Substitutions in a minibinder designed against a Gemmatimonas DsbD domain protein

The target was a protein-disulfide reductase DsbD domain-containing protein from Gemmatimonas sp.

Target sequence: MTRTARWWALPRAVLMIAVSGVASAQPAVTARSAHVEAAVVERGVGRVAVGRTVRDRRVLVLTVADGWHIYGTHSGNSGIPTRLQWTMALPARVTEVQWPMPNTAVRGRDTTFEYEGEVAVPFTIETVGAPKASSHAVDITLGVCRDVCLPERLRVVFRTR

Starting binder sequence: MDLSNISADDMYRAMDEGERRLRERIIEQARRLLAVADAAGRDSPEYREAKRELIRLRREFLRRYGSDPIALLFLRAFFFHPRPQ

This is the structural model for those sequences.
Amino acid sequence: MTRTARWWALPRAVLMIAVSGVASAQPAVTARSAHVEAAVVERGVGRVAVGRTVRDRRVLVLTVADGWHIYGTHSGNSGIPTRLQWTMALPARVTEVQWPMPNTAVRGRDTTFEYEGEVAVPFTIETVGAPKASSHAVDITLGVCRDVCLPERLRVVFRTR
Amino acid sequence: MDLSNISADDMYRAMDEGERRLRERIIEQARRLLAVADAAGRDSPEYREAKRELIRLRREFLRRYGSDPIALLFLRAFFFHPRPQ
Repeated sequence: MTRTARWWALPRAVLMIAVSGVASAQPAVTARSAHVEAAVVERGVGRVAVGRTVRDRRVLVLTVADGWHIYGTHSGNSGIPTRLQWTMALPARVTEVQWPMPNTAVRGRDTTFEYEGEVAVPFTIETVGAPKASSHAVDITLGVCRDVCLPERLRVVFRTR
Repeated sequence: MDLSNISADDMYRAMDEGERRLRERIIEQARRLLAVADAAGRDSPEYREAKRELIRLRREFLRRYGSDPIALLFLRAFFFHPRPQ
């Protein structure tokens, strides 16, 4: 019984490392669940200051496994809305969260608003006053669906300078 | 009840141990249904049997917790959203 425990523990770790070897320039902002990957990436060049307000544009990218779908922030008359919950270091706050147009699906009496594949969600971080290097998070709760839906939760940590 | 405004956080609100265990069993059975779909196909007797057990667990959840709108959202969100094949 004891020989197999030490053998098969090692190969699993090696496979995970090989996948992350192709990681983008921002691996610290990627989170995965079984069927959804989430990352926060920079959008464009730099921040824009207007008076005492600094605006920092980012994109939340959700990648849904092939053959699966998630729901929009309005799911329709079935399903569960995808929810974002932001934990921001004050005085930074999130504004202008811009979900793309979802697909409309009809199944019998149910009409739902869904996403498949890659979903890009631009958003803005506003800071009033002197900016300070800070760490923030978004908690993502959703249902990911194929034959049935499964609950998944992800947390993405990201920084501003 | 406006289901479009209820979040997943509301579904994970504190609940008694019995409800938590039954939710976990339901999710486990949903994973089994997906595994059977992959292994034997959706037209198989194995798939029909797995789906029947999921329906049984859903009925038990309704019987025990059907008066709680947040508990009912769990069932709506995580059951019976098949795409047409």

All structures and binding outcomes described here were predicted by computation, and none was measured.

The first mutant, S7F+A30V, scored far below the starting design, which remained the incumbent. Binder S7, in a loop, had made no stable contact with the target, and A30, in helix 2, had only grazed target V148 and L150. The mutant could not be placed reliably on the target. Both substitutions added bulk, but their effects could not be separated.

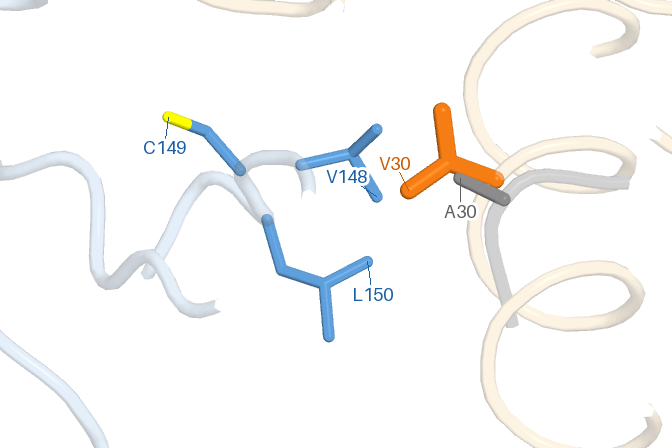
A30V is shown with target V148, C149 and L150, with the old side chain in gray, the new one in orange and target residues in blue. In every panel, a dashed line is a polar contact in that particular model; only those that persist from model to model count as bonds in the text.

L33W+D38L+R83D caused a large decrease in predicted affinity and left the binding mode uncertain. In the incumbent, L33 in helix 2 lay at the edge of target V148, and the binder's loop residue R83 just reached target R107. D38, also in helix 2, formed a salt bridge with target R146. Leucine cannot form that ion pair, which was one possible cause of the decline.

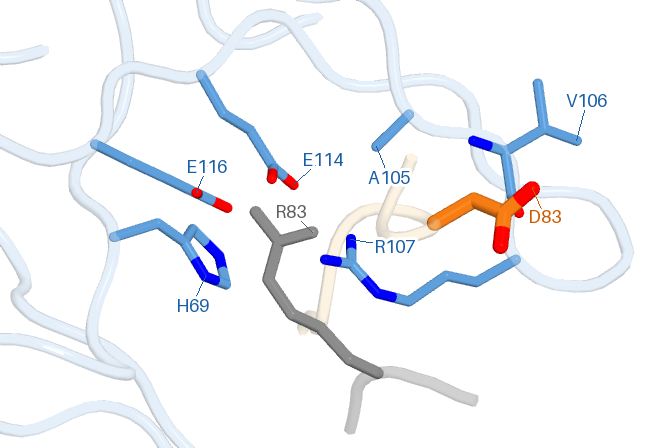
R83D is superimposed on the incumbent's pose, with target residues including H69, R107, E114 and E116.

R76Y was predicted to be harmful. From helix 4, binder R76 had hydrogen-bonded to the backbone of target G76, N77, S78 and G79 and packed against S78. Y76 kept no persistent contact, and the backbone hydrogen bond from binder P82 to target R107 also disappeared. Arginine's flexible side chain can donate hydrogen bonds to several carbonyls at once, which probably suited this loop better than a rigid ring.

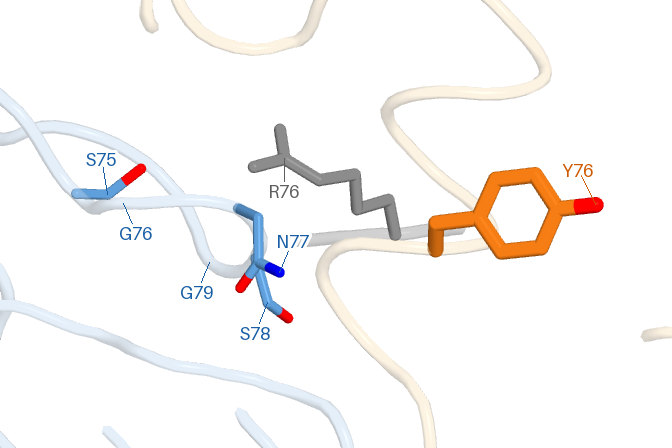
R76Y is shown beside target S75, G76, N77, S78 and G79.

By the model, I27T+L34R was much less likely to bind, and no dependable complex emerged. Both positions lie in helix 2. Binder I27 had rested on target P151, while L34 had packed against target W68, R146, D147, V148 and L150 and made a backbone hydrogen bond to R146. Polar replacements plausibly fitted these largely hydrophobic contacts poorly, although neither was tested alone.

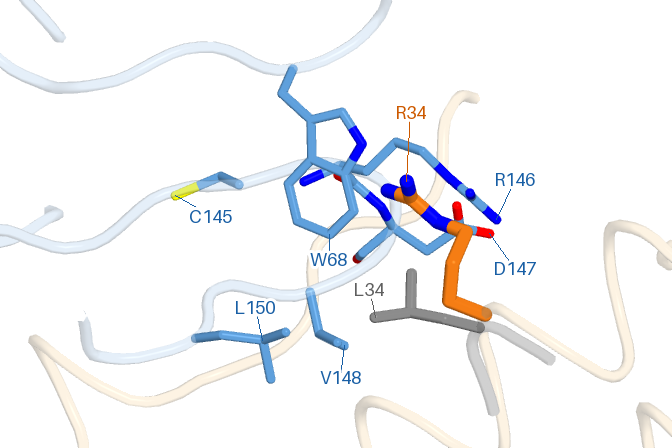
L34R is overlaid on the incumbent's pose, with target W68, R146, D147, V148 and L150.

Predicted affinity fell steeply with A30L+R31A, for which the model settled on no clear placement. Binder A30 had been in marginal contact with target V148 and L150, and its helix 2 neighbor R31 had packed against L150. Crowding by leucine, loss of the arginine's aliphatic stem, or both could have been responsible.

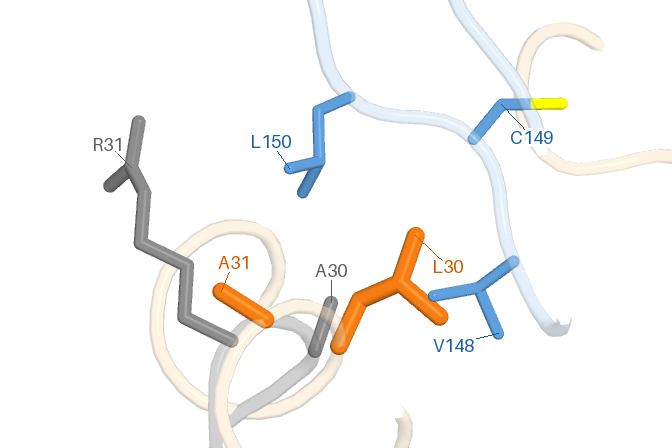
A30L and R31A are superimposed on the incumbent's pose, with target V148, C149 and L150.

The mutant L34W+A37N+F80I scored far below the incumbent and lacked a trustworthy pose. Binder A37, in helix 2, had only skirted target R146 and D147, and F80, in the C-terminal loop, had brushed target V148. Tryptophan may have been too large for the site that L34 filled beside target W68 and L150, but the accompanying substitutions left this unproven.

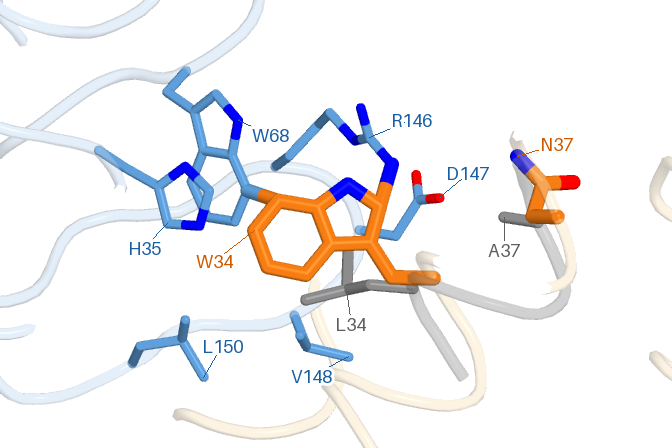
L34W and A37N are shown with target H35, W68, R146, D147, V148 and L150.

Y12E+R76S+F80I decreased predicted affinity. Binder Y12, in helix 1, had packed against target P151 and R153, whereas E12 made no lasting contact. S76 lost the arginine's hold on the target's G76–G79 loop, and I80 only skimmed target D147 and V148. The binder shifted, and I27 parted from target P151 and P82 from target R107. Shorter side chains at 12 and 76 may have removed anchors for the pose.

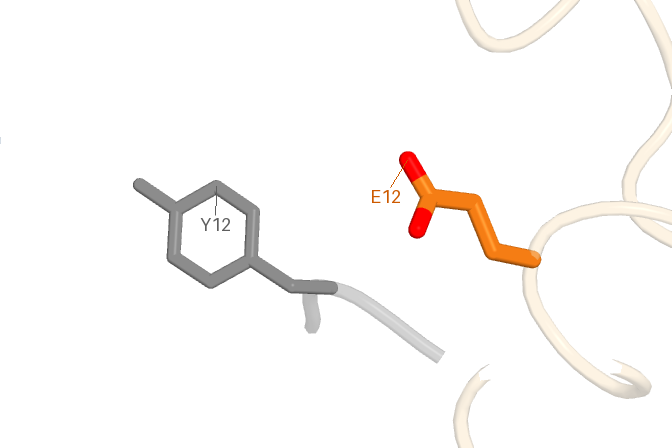
Y12E is shown with the old binder laid onto the new pose and no target residue near enough to be drawn.

P82D produced a large increase in predicted affinity and became the incumbent. In the C-terminal loop, P82 had made a backbone hydrogen bond to target R107, yet D82 had no consistent partner. Elsewhere, binder I6 gained a backbone hydrogen bond to target R83, and L33 packed against target D147 as R42 ceased to. These contacts did not readily explain the gain. Removing proline's backbone constraint may have let the loop settle more favorably.

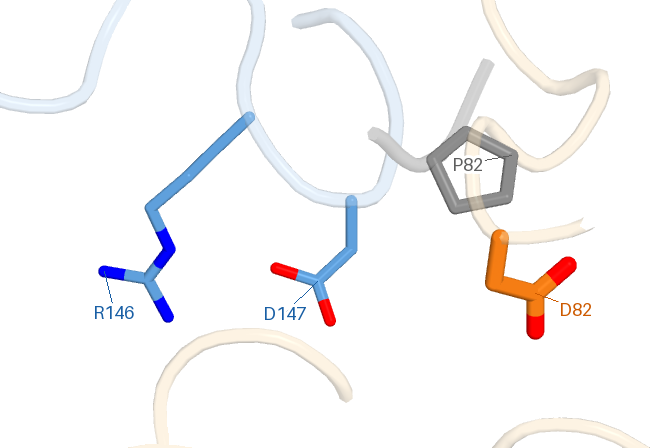
P82D is shown with target R146 and D147.

Added to the P82D design, L33R+A37L was predicted to be very harmful, and its position on the target was unresolved. Binder L33 had packed against target D147, and A37 had been on the fringe of R146 and D147. Arginine might in principle have paired with the aspartate, but this combination of a charge at 33 and added bulk at 37 showed no such benefit.

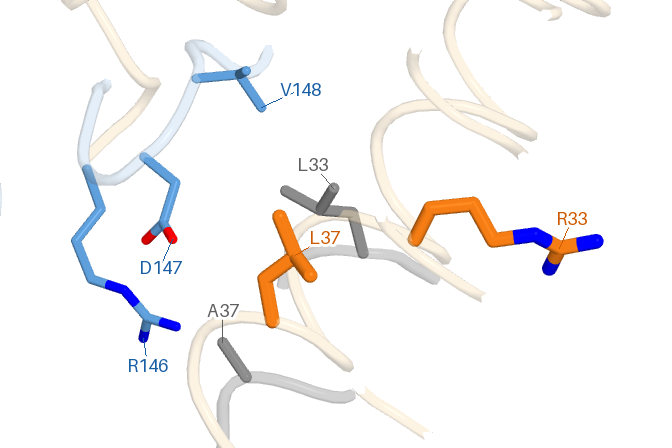
L33R and A37L are overlaid on the incumbent's pose, with target R146, D147 and V148.

R31Q+A77Y scored about level with the incumbent and was not carried forward. Binder Q31 packed against target L150 as arginine had. In helix 4, Y77 kept the alanine's contact with target I80 and its backbone hydrogen bond to C149, and added packing against G143, C149, L150 and P151. Binder R76 reached target I80, and L33 moved from target D147 to V148. Position 77 evidently had room for a ring, but the added packing brought no net gain in this pair.

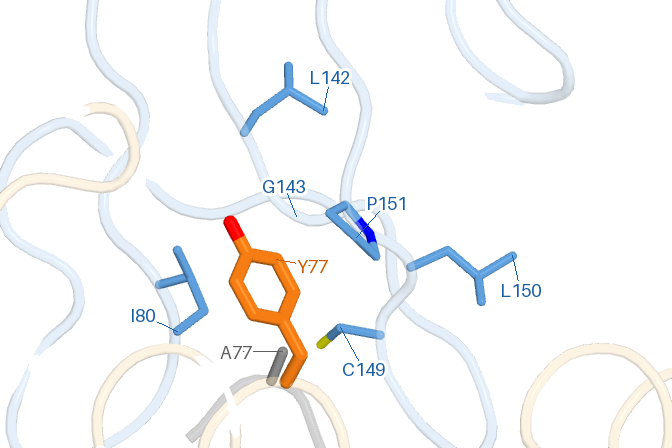
A77Y is shown with target I80, G143, C149, L150 and P151.

L33S alone made the binder less likely to bind, by the model. Leucine had packed against target D147, whereas serine made only glancing contact with target V148. The small polar side chain presumably covered too little of this target loop, and it may also have supported helix 2 less well.

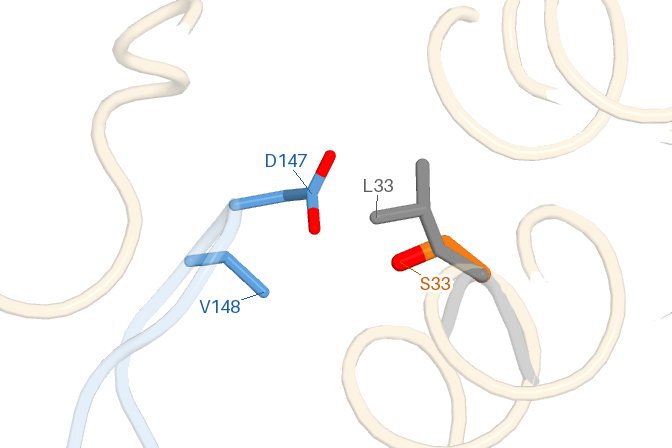
L33S is shown with target D147 and V148.

In the P82D background, R76Y sharply decreased predicted affinity. Here binder R76 had hydrogen-bonded to target S75 and the backbone of S78 and G79, and packed against S78. Tyrosine only grazed target G79 and I80. Binder L33 also lost its packing on target D147, and A77 its backbone hydrogen bond to target C149, suggesting that the arginine helped to seat the wider interface.

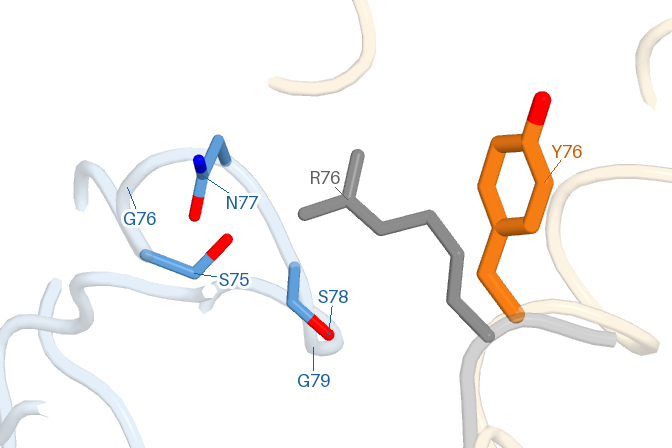
R76Y is shown next to the target loop from S75 to G79.

A77L+H81Q was predicted to be helpful and became the incumbent. Binder L77 retained the contact with target I80 and the backbone hydrogen bond to C149, and added packing against C149 and P151. In the C-terminal loop, H81 had hydrogen-bonded to target Y71 and the D147 backbone and packed against both residues. Q81 kept those bonds, added one to target H69, and packed against H69, R146 and D147. Binder L3 and R76 gained packing on target P81 and I80, respectively, and L33 moved from target D147 to V148. Better hydrophobic filling, the amide's added hydrogen bonding, or both could have supplied the gain.

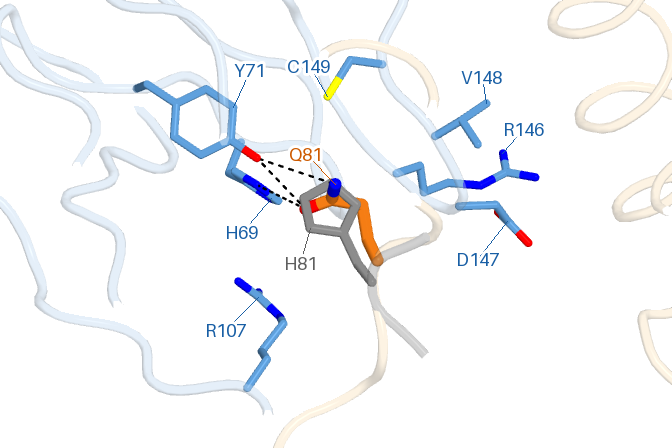
H81Q is shown with target residues including H69, Y71, R146 and D147.

Against this incumbent, I6Q+D9Y+L33K was far less likely to bind, by the model, and yielded no credible pose. Binder I6, in the N-terminal loop, had made a backbone hydrogen bond to target R83. D9, in helix 1, had formed a salt bridge with target R153, and L33 had packed against target V148. Lysine may have been a poor partner for that valine, but the loss could not be assigned to one substitution.

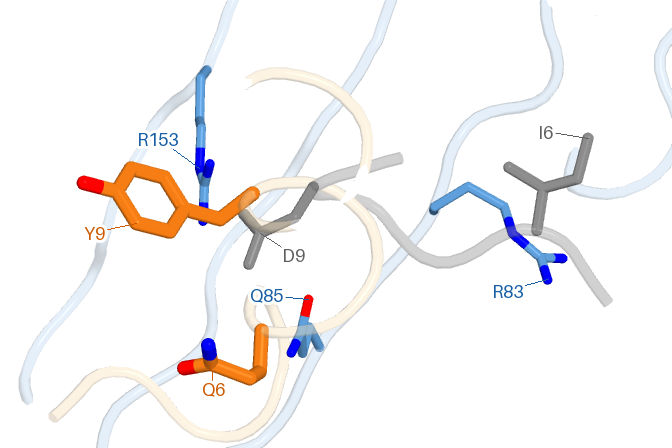
D9Y and I6Q are superimposed on the incumbent's pose, with target R83, Q85 and R153.

A large drop in predicted affinity followed L33F+Y47E. Binder F33 kept the leucine's packing on target V148 and extended it to D147. In helix 3, Y47 had hydrogen-bonded to target D147, whereas E47 placed a negative charge near it. Binder L34 lost its backbone hydrogen bond to target R146 and its packing on D147, and R76 left target I80. Charge repulsion was a likely contributor, though the larger residue at 33 may also have displaced its neighbor.

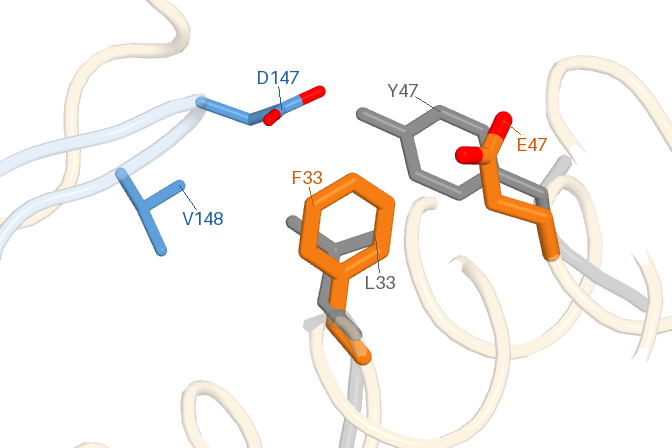
L33F and Y47E are shown with target D147 and V148.

D9A was predicted to be harmless, scoring about the same as the incumbent, which was retained. The salt bridge from binder D9 to target R153 gave way to packing of A9 against target T141. Binder L3, Y12 and R76 lost packing on target P81, P151 and G79, respectively. The salt bridge therefore appeared dispensable.

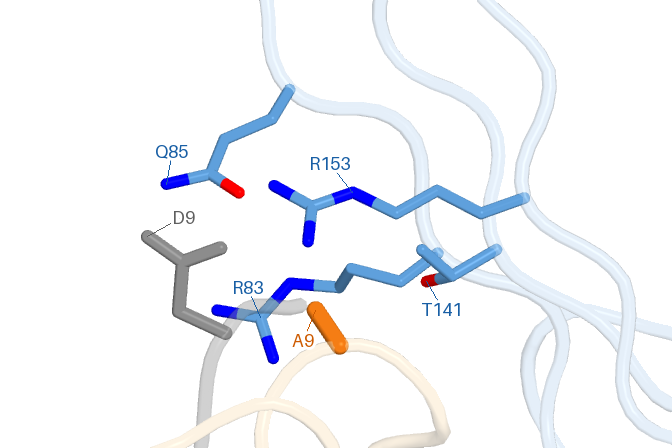
D9A is shown with target R83, Q85, T141 and R153.

D9E+A37K+F80M scored far below the incumbent. Binder E9 lost the salt bridge to target R153 and only just reached target Q85, while M80 packed against target V148 as phenylalanine had. Unlike alanine, K37 packed against target D147 and formed a salt bridge with it, but it also lay near the positive charge of target R146. Binder L33 lost contact with target V148, and L34 its backbone hydrogen bond to R146. Since D9A had tolerated losing the R153 bridge, disturbance around helix 2 seemed the likelier explanation.

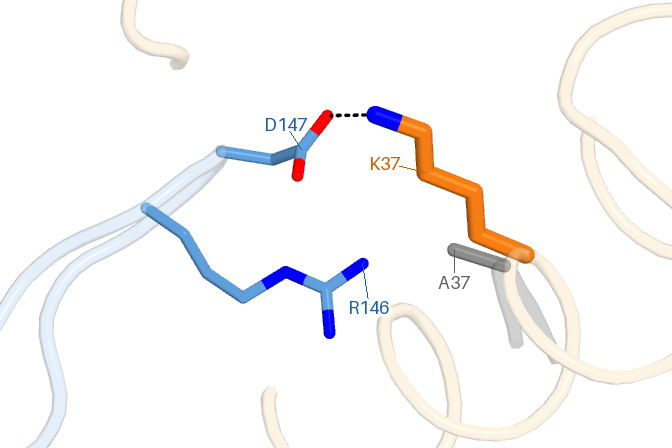
A37K is shown with target R146 and D147.

S7D+A8P+D9A increased predicted affinity and became the incumbent. Binder S7 had lacked a stable partner, whereas D7 packed against target R83 and formed a salt bridge with it. A8 had lightly touched target Q85 and T141, and P8 instead packed against target I80, P81 and R83. A9 gave up the salt bridge to target R153 and grazed Q85 and T141. Binder L3 and Y12 lost packing on target P81 and P151, respectively, and I6 lost its hydrogen bond to target R83. D9A alone had been neutral, so the gain probably involved D7, P8 or both. Proline is also generally well suited to the start of a helix.

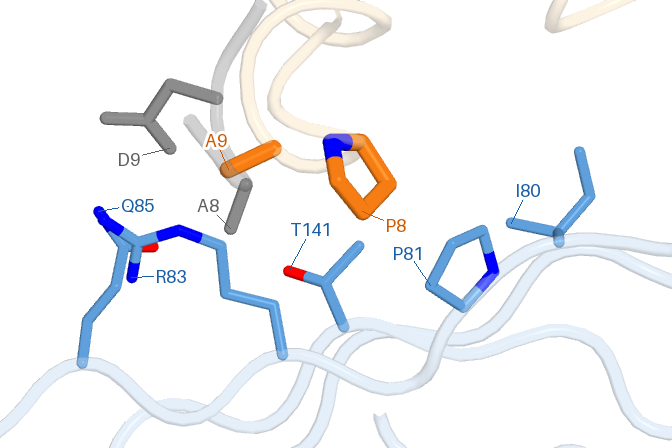
A8P and D9A are shown with the old binder laid onto the new pose, beside target I80, P81, R83, Q85 and T141.

The best design overall was thus S7D+A8P+D9A+A77L+H81Q+P82D. It scored far above the starting design, and its interface was predicted with confidence.

Final binder sequence: MDLSNIDPADMYRAMDEGERRLRERIIEQARRLLAVADAAGRDSPEYREAKRELIRLRREFLRRYGSDPIALLFLRLFFFQDRPQ

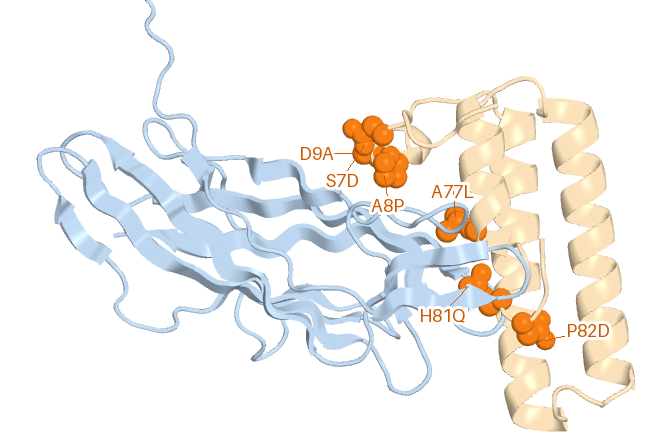
The whole final complex is shown with the target in pale blue, the binder in pale orange and side chains that differ from the start as orange spheres.

The predictions favored a binder that covered target R146–P151 with aliphatic side chains: I27 against P151, L33 against V148, L34 between W68 and L150, and L77 across I80, C149 and P151. Around this core, the favored design paired binder D38 with target R146, and Y47 and R42 with target D147. Arginine was preferred at 76, donating hydrogen bonds to the target's glycine-rich loop. Glutamine at 81 reached target H69 and Y71, and aspartate was strongly favored over proline at 82 despite having no stable partner. At the other end, an acid at 7 and proline at 8 engaged target R83 and its surroundings, Y12 lay against target T141 and R153, and position 9 needed no charge.

The predictions disfavored tyrosine at 76 and serine at 33, each tested alone. On the weaker evidence of combined substitutions, they also argued against enlarging A30 or A37, placing charged or aromatic residues at 33 or 34, removing the acid at 38, and bringing an acid at 47 close to target D147.